The target is a bacterial zinc finger DksA/TraR C4-type domain-containing protein.

Target sequence: MDSLAREARDALVQRGERLRSRARPPPSVPEPGSLLSEAERQELLDIDAALQRIAGGQFGRCERCGGAMGRHRLRAIPEARYCMTCATLGR

Starting antibody Fv, numbered sequentially along each chain: VH: EVQLLESGGGLVQPGGSLRLSCAASGFTFSDYVMSWVRQAPGKGLEWVSSISFKGGLAYYADSVKGRFTISRDNSKNTLYLQMNSLRAEDTAVYYCARELFLVKGSSRYLDVWGQGTTVTVSS VL: QAVLTQPASLSASPGASASLTCTLRSGISVYLYNIYWYQQKPGSPPQYLLRYYSDSYKQQGSGVPSRFSGSKDASANAGILLISGLQSEDEADYYCMILYSPRLVFGGGTKLTVL

Predicted complex (target, then binder):
């Protein structure tokens, strides 16, 4: 595992744990995860997916086109599922 | 009209190999993730494999990993599944399916299916 | 240990409603996942019906009648496909699916019989 992938894995694990900790309801809120916004729910799914890509040796691959994402994008958004081109197409 | 047509199924002995093909027409094949899904006789659907637009990212079900290889030739609008070390439990109808990606919400679903090709693994 | 569990069969009368459940395994919250639904009639490939994530993020498949709808029952940890105004043509096998990254995971399917 290269250093960028290890750095991303460690950051994503920490972010995921923080989100899951917030998803646990206080006694007055009946449902797990009800405290997360829709954006935060999507972030948690993106984090889990990126961790699976890292574990499978496929970190930095666009889920849609299969192309390699640049190192700049991966440092900024290690949970990114899509390259810039695919992220802007809307389909 | 969007169409997917599978071929290459047949009868094969355990331990044998078979290569399935899926011919695509009516859409820009190179813009879509493609998948194989199988259905054993009288059973439910089982996802087998998916491959990205350019072939750089492929995923497999645990039951076929190491034995099956998905590939595509975008110049021929064709998806492939190479099946090696076949077992009796691989007996199924194999469907080729187009995956529609909606980036908002990261939605992925199989919007167009072929009619399937039958693989029978028996001695 | 199945990721998605569906009842094997369900019967309902024409004109009534059918509620098909898709229960996620303990430890996997339905709240976080898009629940996709497919219909399969005998001798035919499956067809995509709809997906449901939330009331703000749902989608009906092309040509799928509005009497098909999705929801979630968080207390049961389940996705729900509701079919109202049942017609004889709704008799089919119904499969739920989630993207359990990187896998597409199907439920075992429910055979809906319309009396």
């Amino acid at each position: 595992m290269d250093s960028l992938a290890r750095e991303a894995r460690d950051a994503l694990v920490q972010r995921g744990e923080r989100l899951r900790s917030r998803a646990r309801p206080p006694p007055s809120v009946p449902e797990p995860g009800s405290l997360l916004s829709e954006a935060e729910r999507q972030e948690l799914l993106d984090i889990d997916a990126a961790l699976q890509r890292i574990a499978g040796g496929q970190f930095g691959r666009c889920e849609r086109c299969g192309g390699a994402m640049g190192r700049h994008r991966l440092r900024a958004i290690p949970e990114a599922r899509y390259c810039m081109t695919c992220a802007t197409l809307g389909r | 009209e969007v169409q997917l047509l599978e071929s290459g199924g047949g009868l094969v002995q355990p331990g044998g190999s078979l290569r399935l093909s899926c011919a695509a027409s009516g859409f820009t094949f190179s813009d879509y993730v493609m998948s194989w899904v199988r259905q054993a006789p009288g059973k439910g659907l089982e996802w087998v494999s998916s491959i990205s637009f350019k072939g750089g990212l492929a995923y497999y079900a645990d039951s076929v990993k190491g034995r099956f290889t998905i590939s595509r030739d975008n110049s021929k609008n064709t998806l492939y599944l190479q099946m090696n070390s076949l077992r009796a439990e691989d007996t199924a109808v194999y469907y080729c399916a187009r995956e529609l990606f909606l980036v908002k919400g990261s939605s992925r679903y199989l919007d167009v299916w072929g009619q399937g090709t039958t693989v029978t693994v028996s001695s | 240990q199945a990721v998605l569990t569906q009842p094997a069969s369900l019967s309902a009368s024409p004109g009534a409603s059918a509620s098909l459940t898709c229960t996620l395994r303990s430890g996997i919250s339905v709240y976080l996942y898009n629940i996709y639904w497919y219909q399969q009639k005998p001798g035919s490939p499956p067809q995509y019906l709809l997906r449901y994530y939330s009331d703000s993020y749902k989608q009906q498949g092309s040509g799928v009648p509005s009497r098909f709808s999705g929801s979630k029952d968080a207390s049961a940890n389940a996705g729900i496909l509701l079919i109202s105004g049942l017609q004889s043509e709704d008799e089919a096998d119904y499969y739920c699916m989630i993207l359990y990254s990187p896998r597409l995971v199907f439920g075992g399917g429910t055979k809906l019989t319309v009396l």

All structures and effects described here are computed predictions, and real binding may differ.

Heavy Phe101 rests against the target's Glu63, Arg64 and Tyr82. What does changing it to Ile do?

Result: Predicted binding is about the same, so the starting design remains the parent. Ile keeps only the Tyr82 contact, which suggests that the aromatic ring is dispensable.

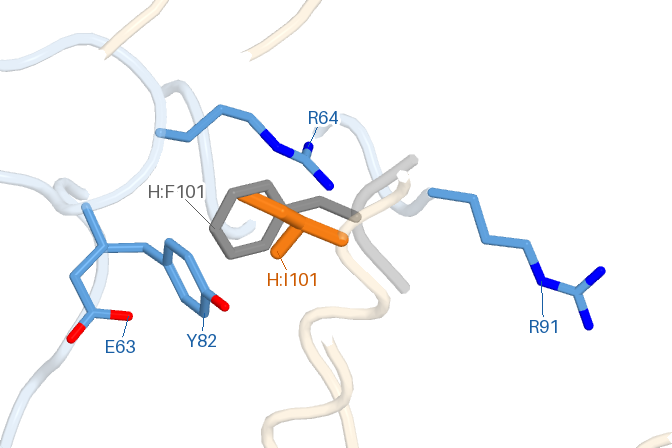
Heavy Phe101 to Ile near target Glu63, Arg64 and Tyr82, with the old side chain gray, the new one orange and target residues blue. Dashes in these pictures mark polar contacts in a single prediction; the text goes by what most predictions agree on, which may be fewer bonds.

Heavy Lys54 lies against target Cys65, and their backbones share a hydrogen bond. What if it becomes Glu?

Result: This variant is expected to be a weaker binder, and its position on the target is uncertain. A negative charge may be unwelcome near the loop that carries target Glu63.

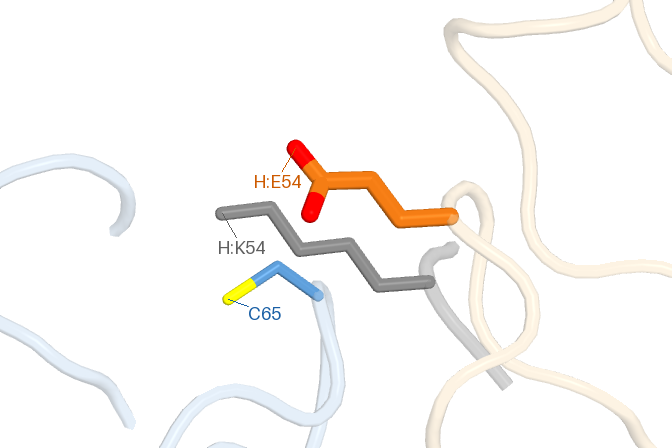
Heavy Lys54 to Glu beside target Cys65.

Heavy Phe53 touches target Arg64 and Cys65, while light Tyr31 touches target Gly33 and Ser34 and hydrogen-bonds to Arg41. How do Phe53 to Leu and Tyr31 to Phe fare together?

Result: The complex is predicted to be about as stable, and the parent stays. Leu preserves the heavy contacts, while the new light Phe meets target Pro32 and Gly33. Neither the heavy ring nor the light hydroxyl appears essential.

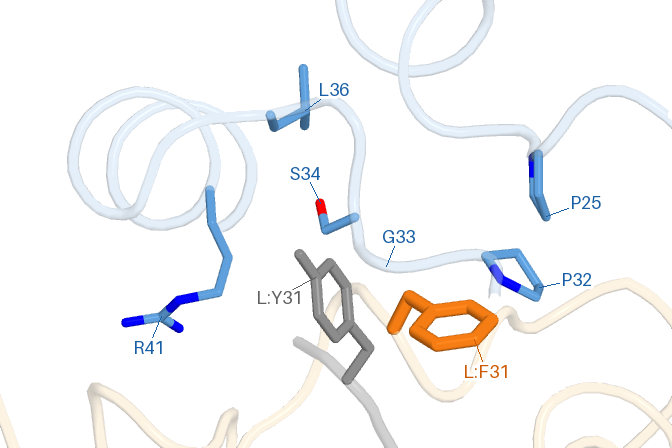
Light Tyr31 to Phe near target Pro32, Gly33, Ser34 and Arg41.

Light Pro102, in CDR-L3, touches Gln52 on a target helix. How does Ile compare?

Result: The change is predicted to stabilize the complex and is carried forward. Ile reaches target Ala49 as well as Gln52, and heavy Tyr59 now meets target Arg53 and hydrogen-bonds to Glu63. The branched hydrophobic side chain probably covers the helix better.

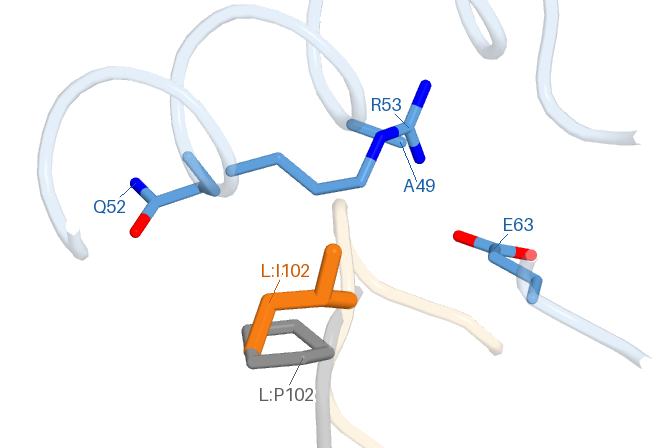
Light Pro102 to Ile near target Ala49, Gln52 and Arg53.

Heavy Leu57 sits against Gln58, Arg61 and Glu63 in a target loop. What happens with His here?

Result: A much weaker binder is expected, with no reliable placement on the target. A rigid, polar ring may fit poorly where Leu meets the carbon portions of these side chains.

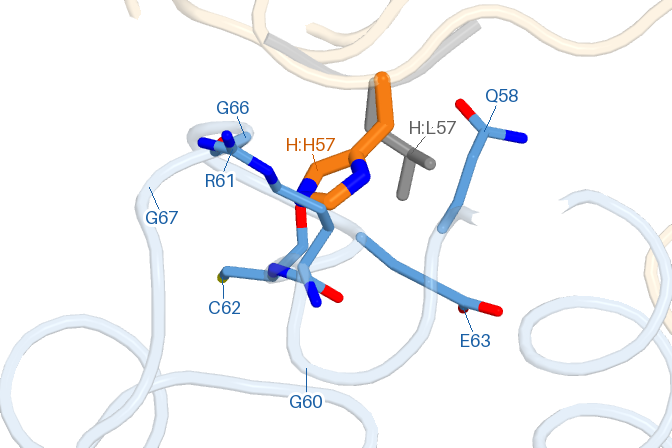
Heavy Leu57 to His, overlaid on the parent's pose, near target Gln58, Arg61 and Glu63.

Heavy Ser52 touches target Cys65 and hydrogen-bonds to its backbone. What follows from Ser52 to Gln?

Result: Gln is predicted to destabilize the complex greatly, and no clear binding mode emerges. It is probably too long for a site so close to the target backbone.

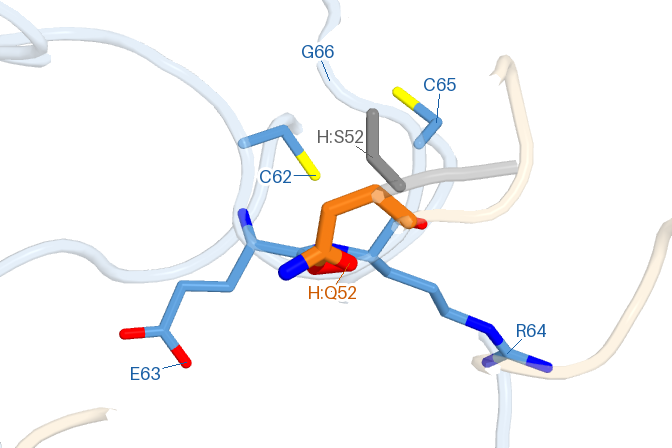
Heavy Ser52 to Gln near target Arg64, Cys65 and Gly66.

Heavy Lys104 has no lasting target contact, while light Leu32 leans on target Arg41 and Leu44. What is the effect of Lys104 to Gln with Leu32 to Glu?

Result: The variant is expected to be a far weaker binder and cannot be placed with confidence. Putting a charge against target Leu44 is a plausible cause, though neither change is tested alone.

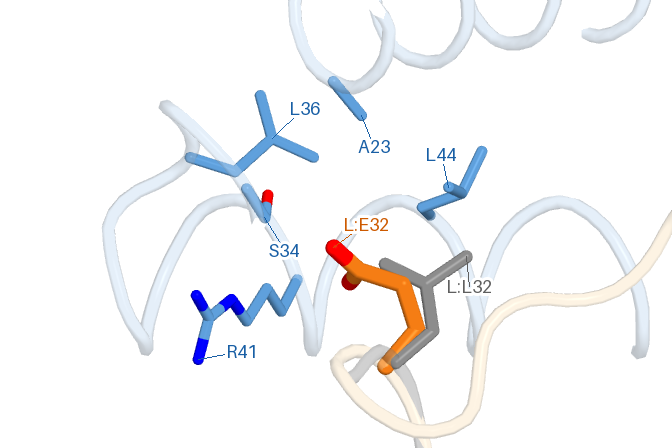
Light Leu32 to Glu, overlaid on the parent's pose, near target Arg41 and Leu44.

Heavy Gly56 only grazes target Arg61, Cys65 and Gly66. What does Tyr do in its place?

Result: It is predicted to destabilize the complex. The ring settles against target Gly66 alone, perhaps too little to repay the loss of glycine's backbone freedom in CDR-H2.

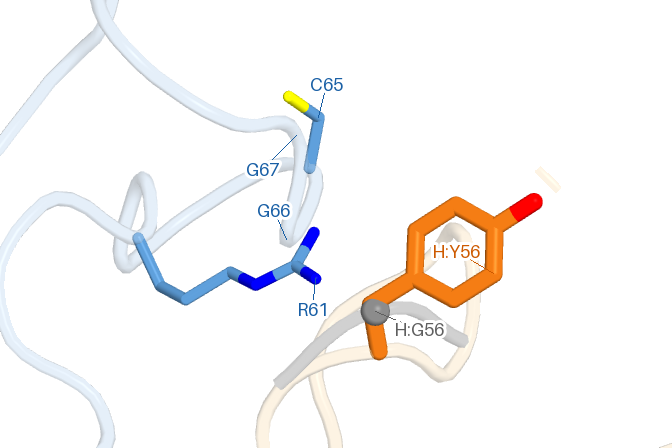
Heavy Gly56 to Tyr near target Arg61, Cys65 and Gly66.

In the parent, heavy Phe53 touches target Arg64, Cys65 and Cys86, and its backbone hydrogen-bonds to that of Arg64. How does Phe53 to Glu fare?

Result: Binding is expected to be much weaker, and the model finds no convincing pose. A carboxylate may be costly to bury beside these cysteines, even with an arginine nearby.

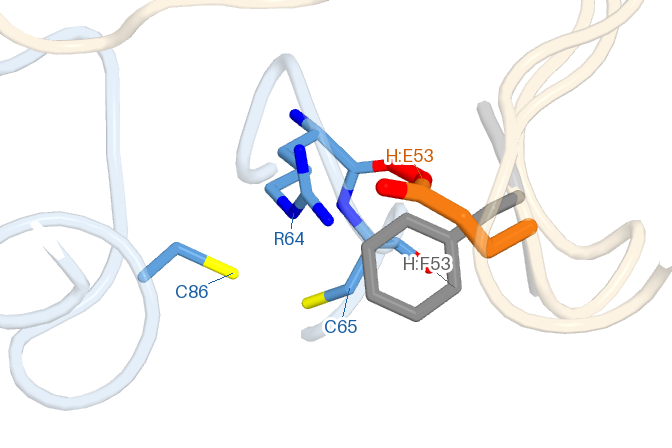
Heavy Phe53 to Glu near target Arg64, Cys65 and Cys86.

Starting from the same contacts, how does heavy Phe53 to Ala fare?

Result: This variant is expected to be a stronger binder and becomes the parent. Ala gives up the packing but keeps the backbone hydrogen bond, and the backbone of heavy Asp31 gains another to target Arg64. A small side chain may give that arginine room to settle.

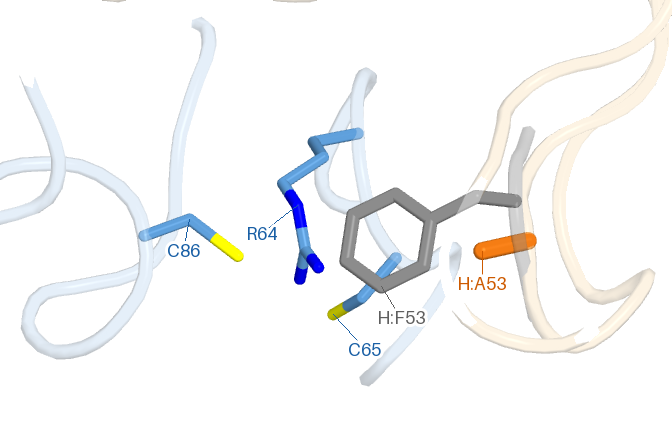
Heavy Phe53 to Ala near target Arg64, Cys65 and Cys86.

Heavy Arg108 forms a salt bridge with target Glu63 in this parent. What if it becomes Tyr?

Result: The change is predicted to destabilize the complex severely. Tyr hydrogen-bonds to target Glu63 and Tyr82 and lies against the latter, while heavy Tyr59 loses its packing on Glu63. The lost charge pair may outweigh the gains, which include a salt bridge from heavy Asp31 to target Arg64.

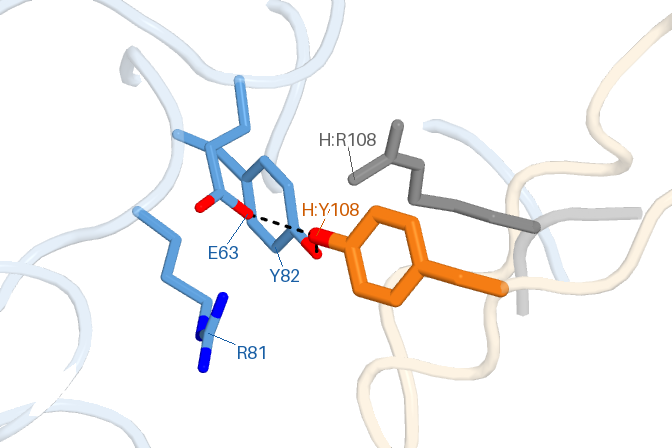
Heavy Arg108 to Tyr near target Glu63, Arg81 and Tyr82.

Heavy Ala53 and Lys54 pair their backbones with target Arg64 and Cys65, and the lysine also rests on Cys65. What comes of Ala53 to Val with Lys54 to Ala?

Result: Together they are expected to make a much weaker binder. Val keeps the hydrogen bond and touches both target residues, but Ala54 loses its bond and scarcely reaches Cys65. That loss, the branching of Val, or both could be responsible.

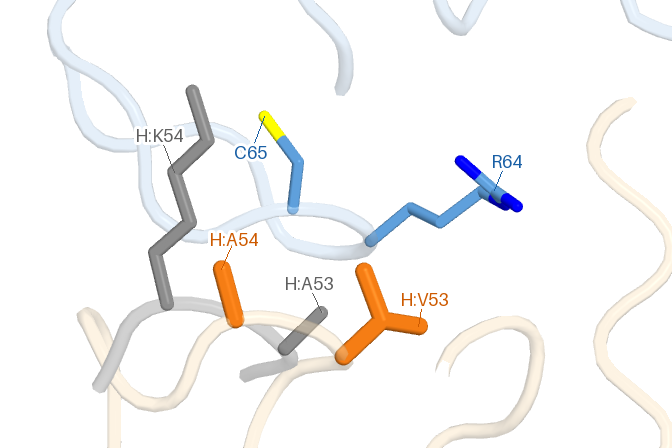
Heavy Ala53 to Val and Lys54 to Ala beside target Arg64 and Cys65.

Heavy Ser52 contacts target Cys65, and the backbone of heavy Ala58 hydrogen-bonds to target Gln58. What do Ser52 to Trp and Ala58 to Gln do?

Result: The pair is predicted to destabilize the complex sharply, leaving no dependable pose. Crowding by Trp would agree with the Ser52 to Gln variant, although position 58 may contribute.

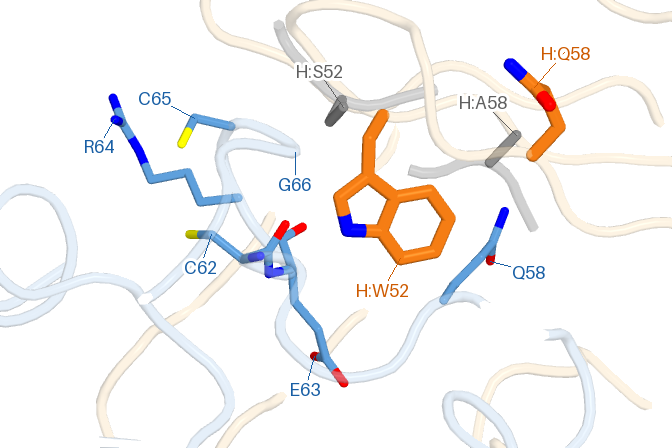
Heavy Ser52 to Trp and Ala58 to Gln near target Gln58 and Cys65.

Suppose heavy Ser52, against target Cys65, becomes Thr, and heavy Arg108, paired with target Glu63, becomes Leu. What then?

Result: A far weaker binder is expected, with its orientation unresolved. Leu cannot form the salt bridge, and the extra methyl of Thr may crowd the target loop, but these effects cannot be separated.

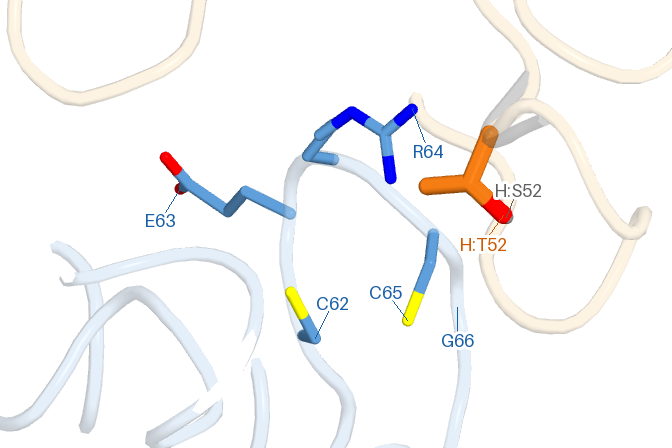
Heavy Ser52 to Thr, overlaid on the parent's pose, near target Glu63, Arg64 and Cys65.

Heavy Phe101 now touches target Arg64 and Tyr82, while light Ser29 makes no consistent contact. How does Phe101 to Ile with Ser29 to Met perform?

Result: The combination is predicted to stabilize the complex, and both changes are kept. Ile retains both contacts, Met reaches target Ala23 and Arg24, and light Tyr31 and Tyr53 gain contacts with target Arg41. The reach of Met is the likelier cause, since Ile alone made little difference, though in an earlier parent.

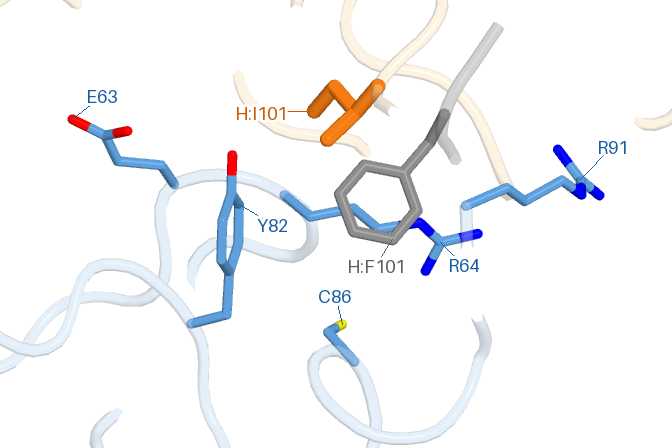
Heavy Phe101 to Ile near target Arg64, Tyr82 and Cys86.

Heavy Leu57 still lies against target Gln58, Arg61 and Glu63. What does Leu57 to Thr do?

Result: The variant is expected to be a much weaker binder and has no trustworthy pose. Shorter and more polar, Thr probably cannot cover the same surface.

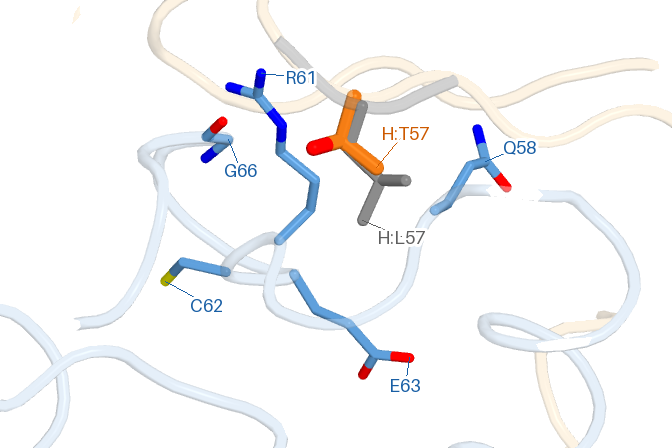
Heavy Leu57 to Thr, overlaid on the parent's pose, near target Gln58, Arg61 and Glu63.

The best design combines heavy Phe53 to Ala and Phe101 to Ile with light Ser29 to Met and Pro102 to Ile. It is expected to be a much stronger binder than the start, and its interface is modelled with confidence.

Final sequence: VH: EVQLLESGGGLVQPGGSLRLSCAASGFTFSDYVMSWVRQAPGKGLEWVSSISAKGGLAYYADSVKGRFTISRDNSKNTLYLQMNSLRAEDTAVYYCARELILVKGSSRYLDVWGQGTTVTVSS VL: QAVLTQPASLSASPGASASLTCTLRSGIMVYLYNIYWYQQKPGSPPQYLLRYYSDSYKQQGSGVPSRFSGSKDASANAGILLISGLQSEDEADYYCMILYSIRLVFGGGTKLTVL

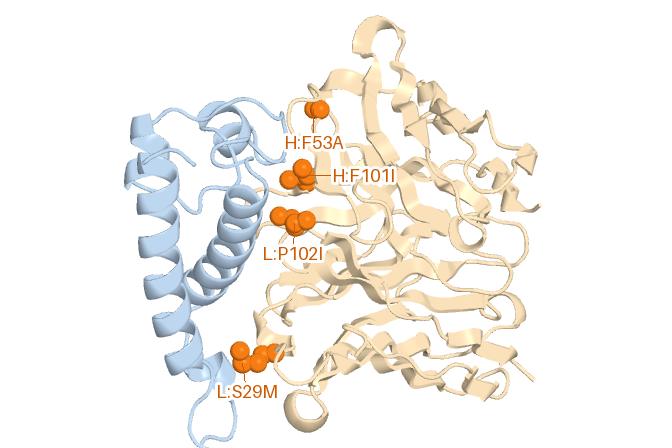
The final complex, with the target pale blue, the binder pale orange and side chains that differ from the start as orange spheres.

The predictions favor a close fit between CDR-H2 and the target loop from Gln58 to Cys65. On the heavy chain, that means a small Ser at 52, Gly at 56, hydrophobic Leu at 57, and Ala53 and Lys54 making backbone hydrogen bonds. Heavy 101 accepts Phe or Ile against target Tyr82. Arg is preferred at heavy 108, although its salt bridge is not a steady feature of the final model. On the light chain, the predictions favor hydrophobic side chains: Ile102 against target Ala49 and Gln52, and probably Met29 and Leu32. They argue against bulk at heavy 52 or 56, polar replacements at heavy 57, and Glu at heavy 53, heavy 54 and possibly light 32.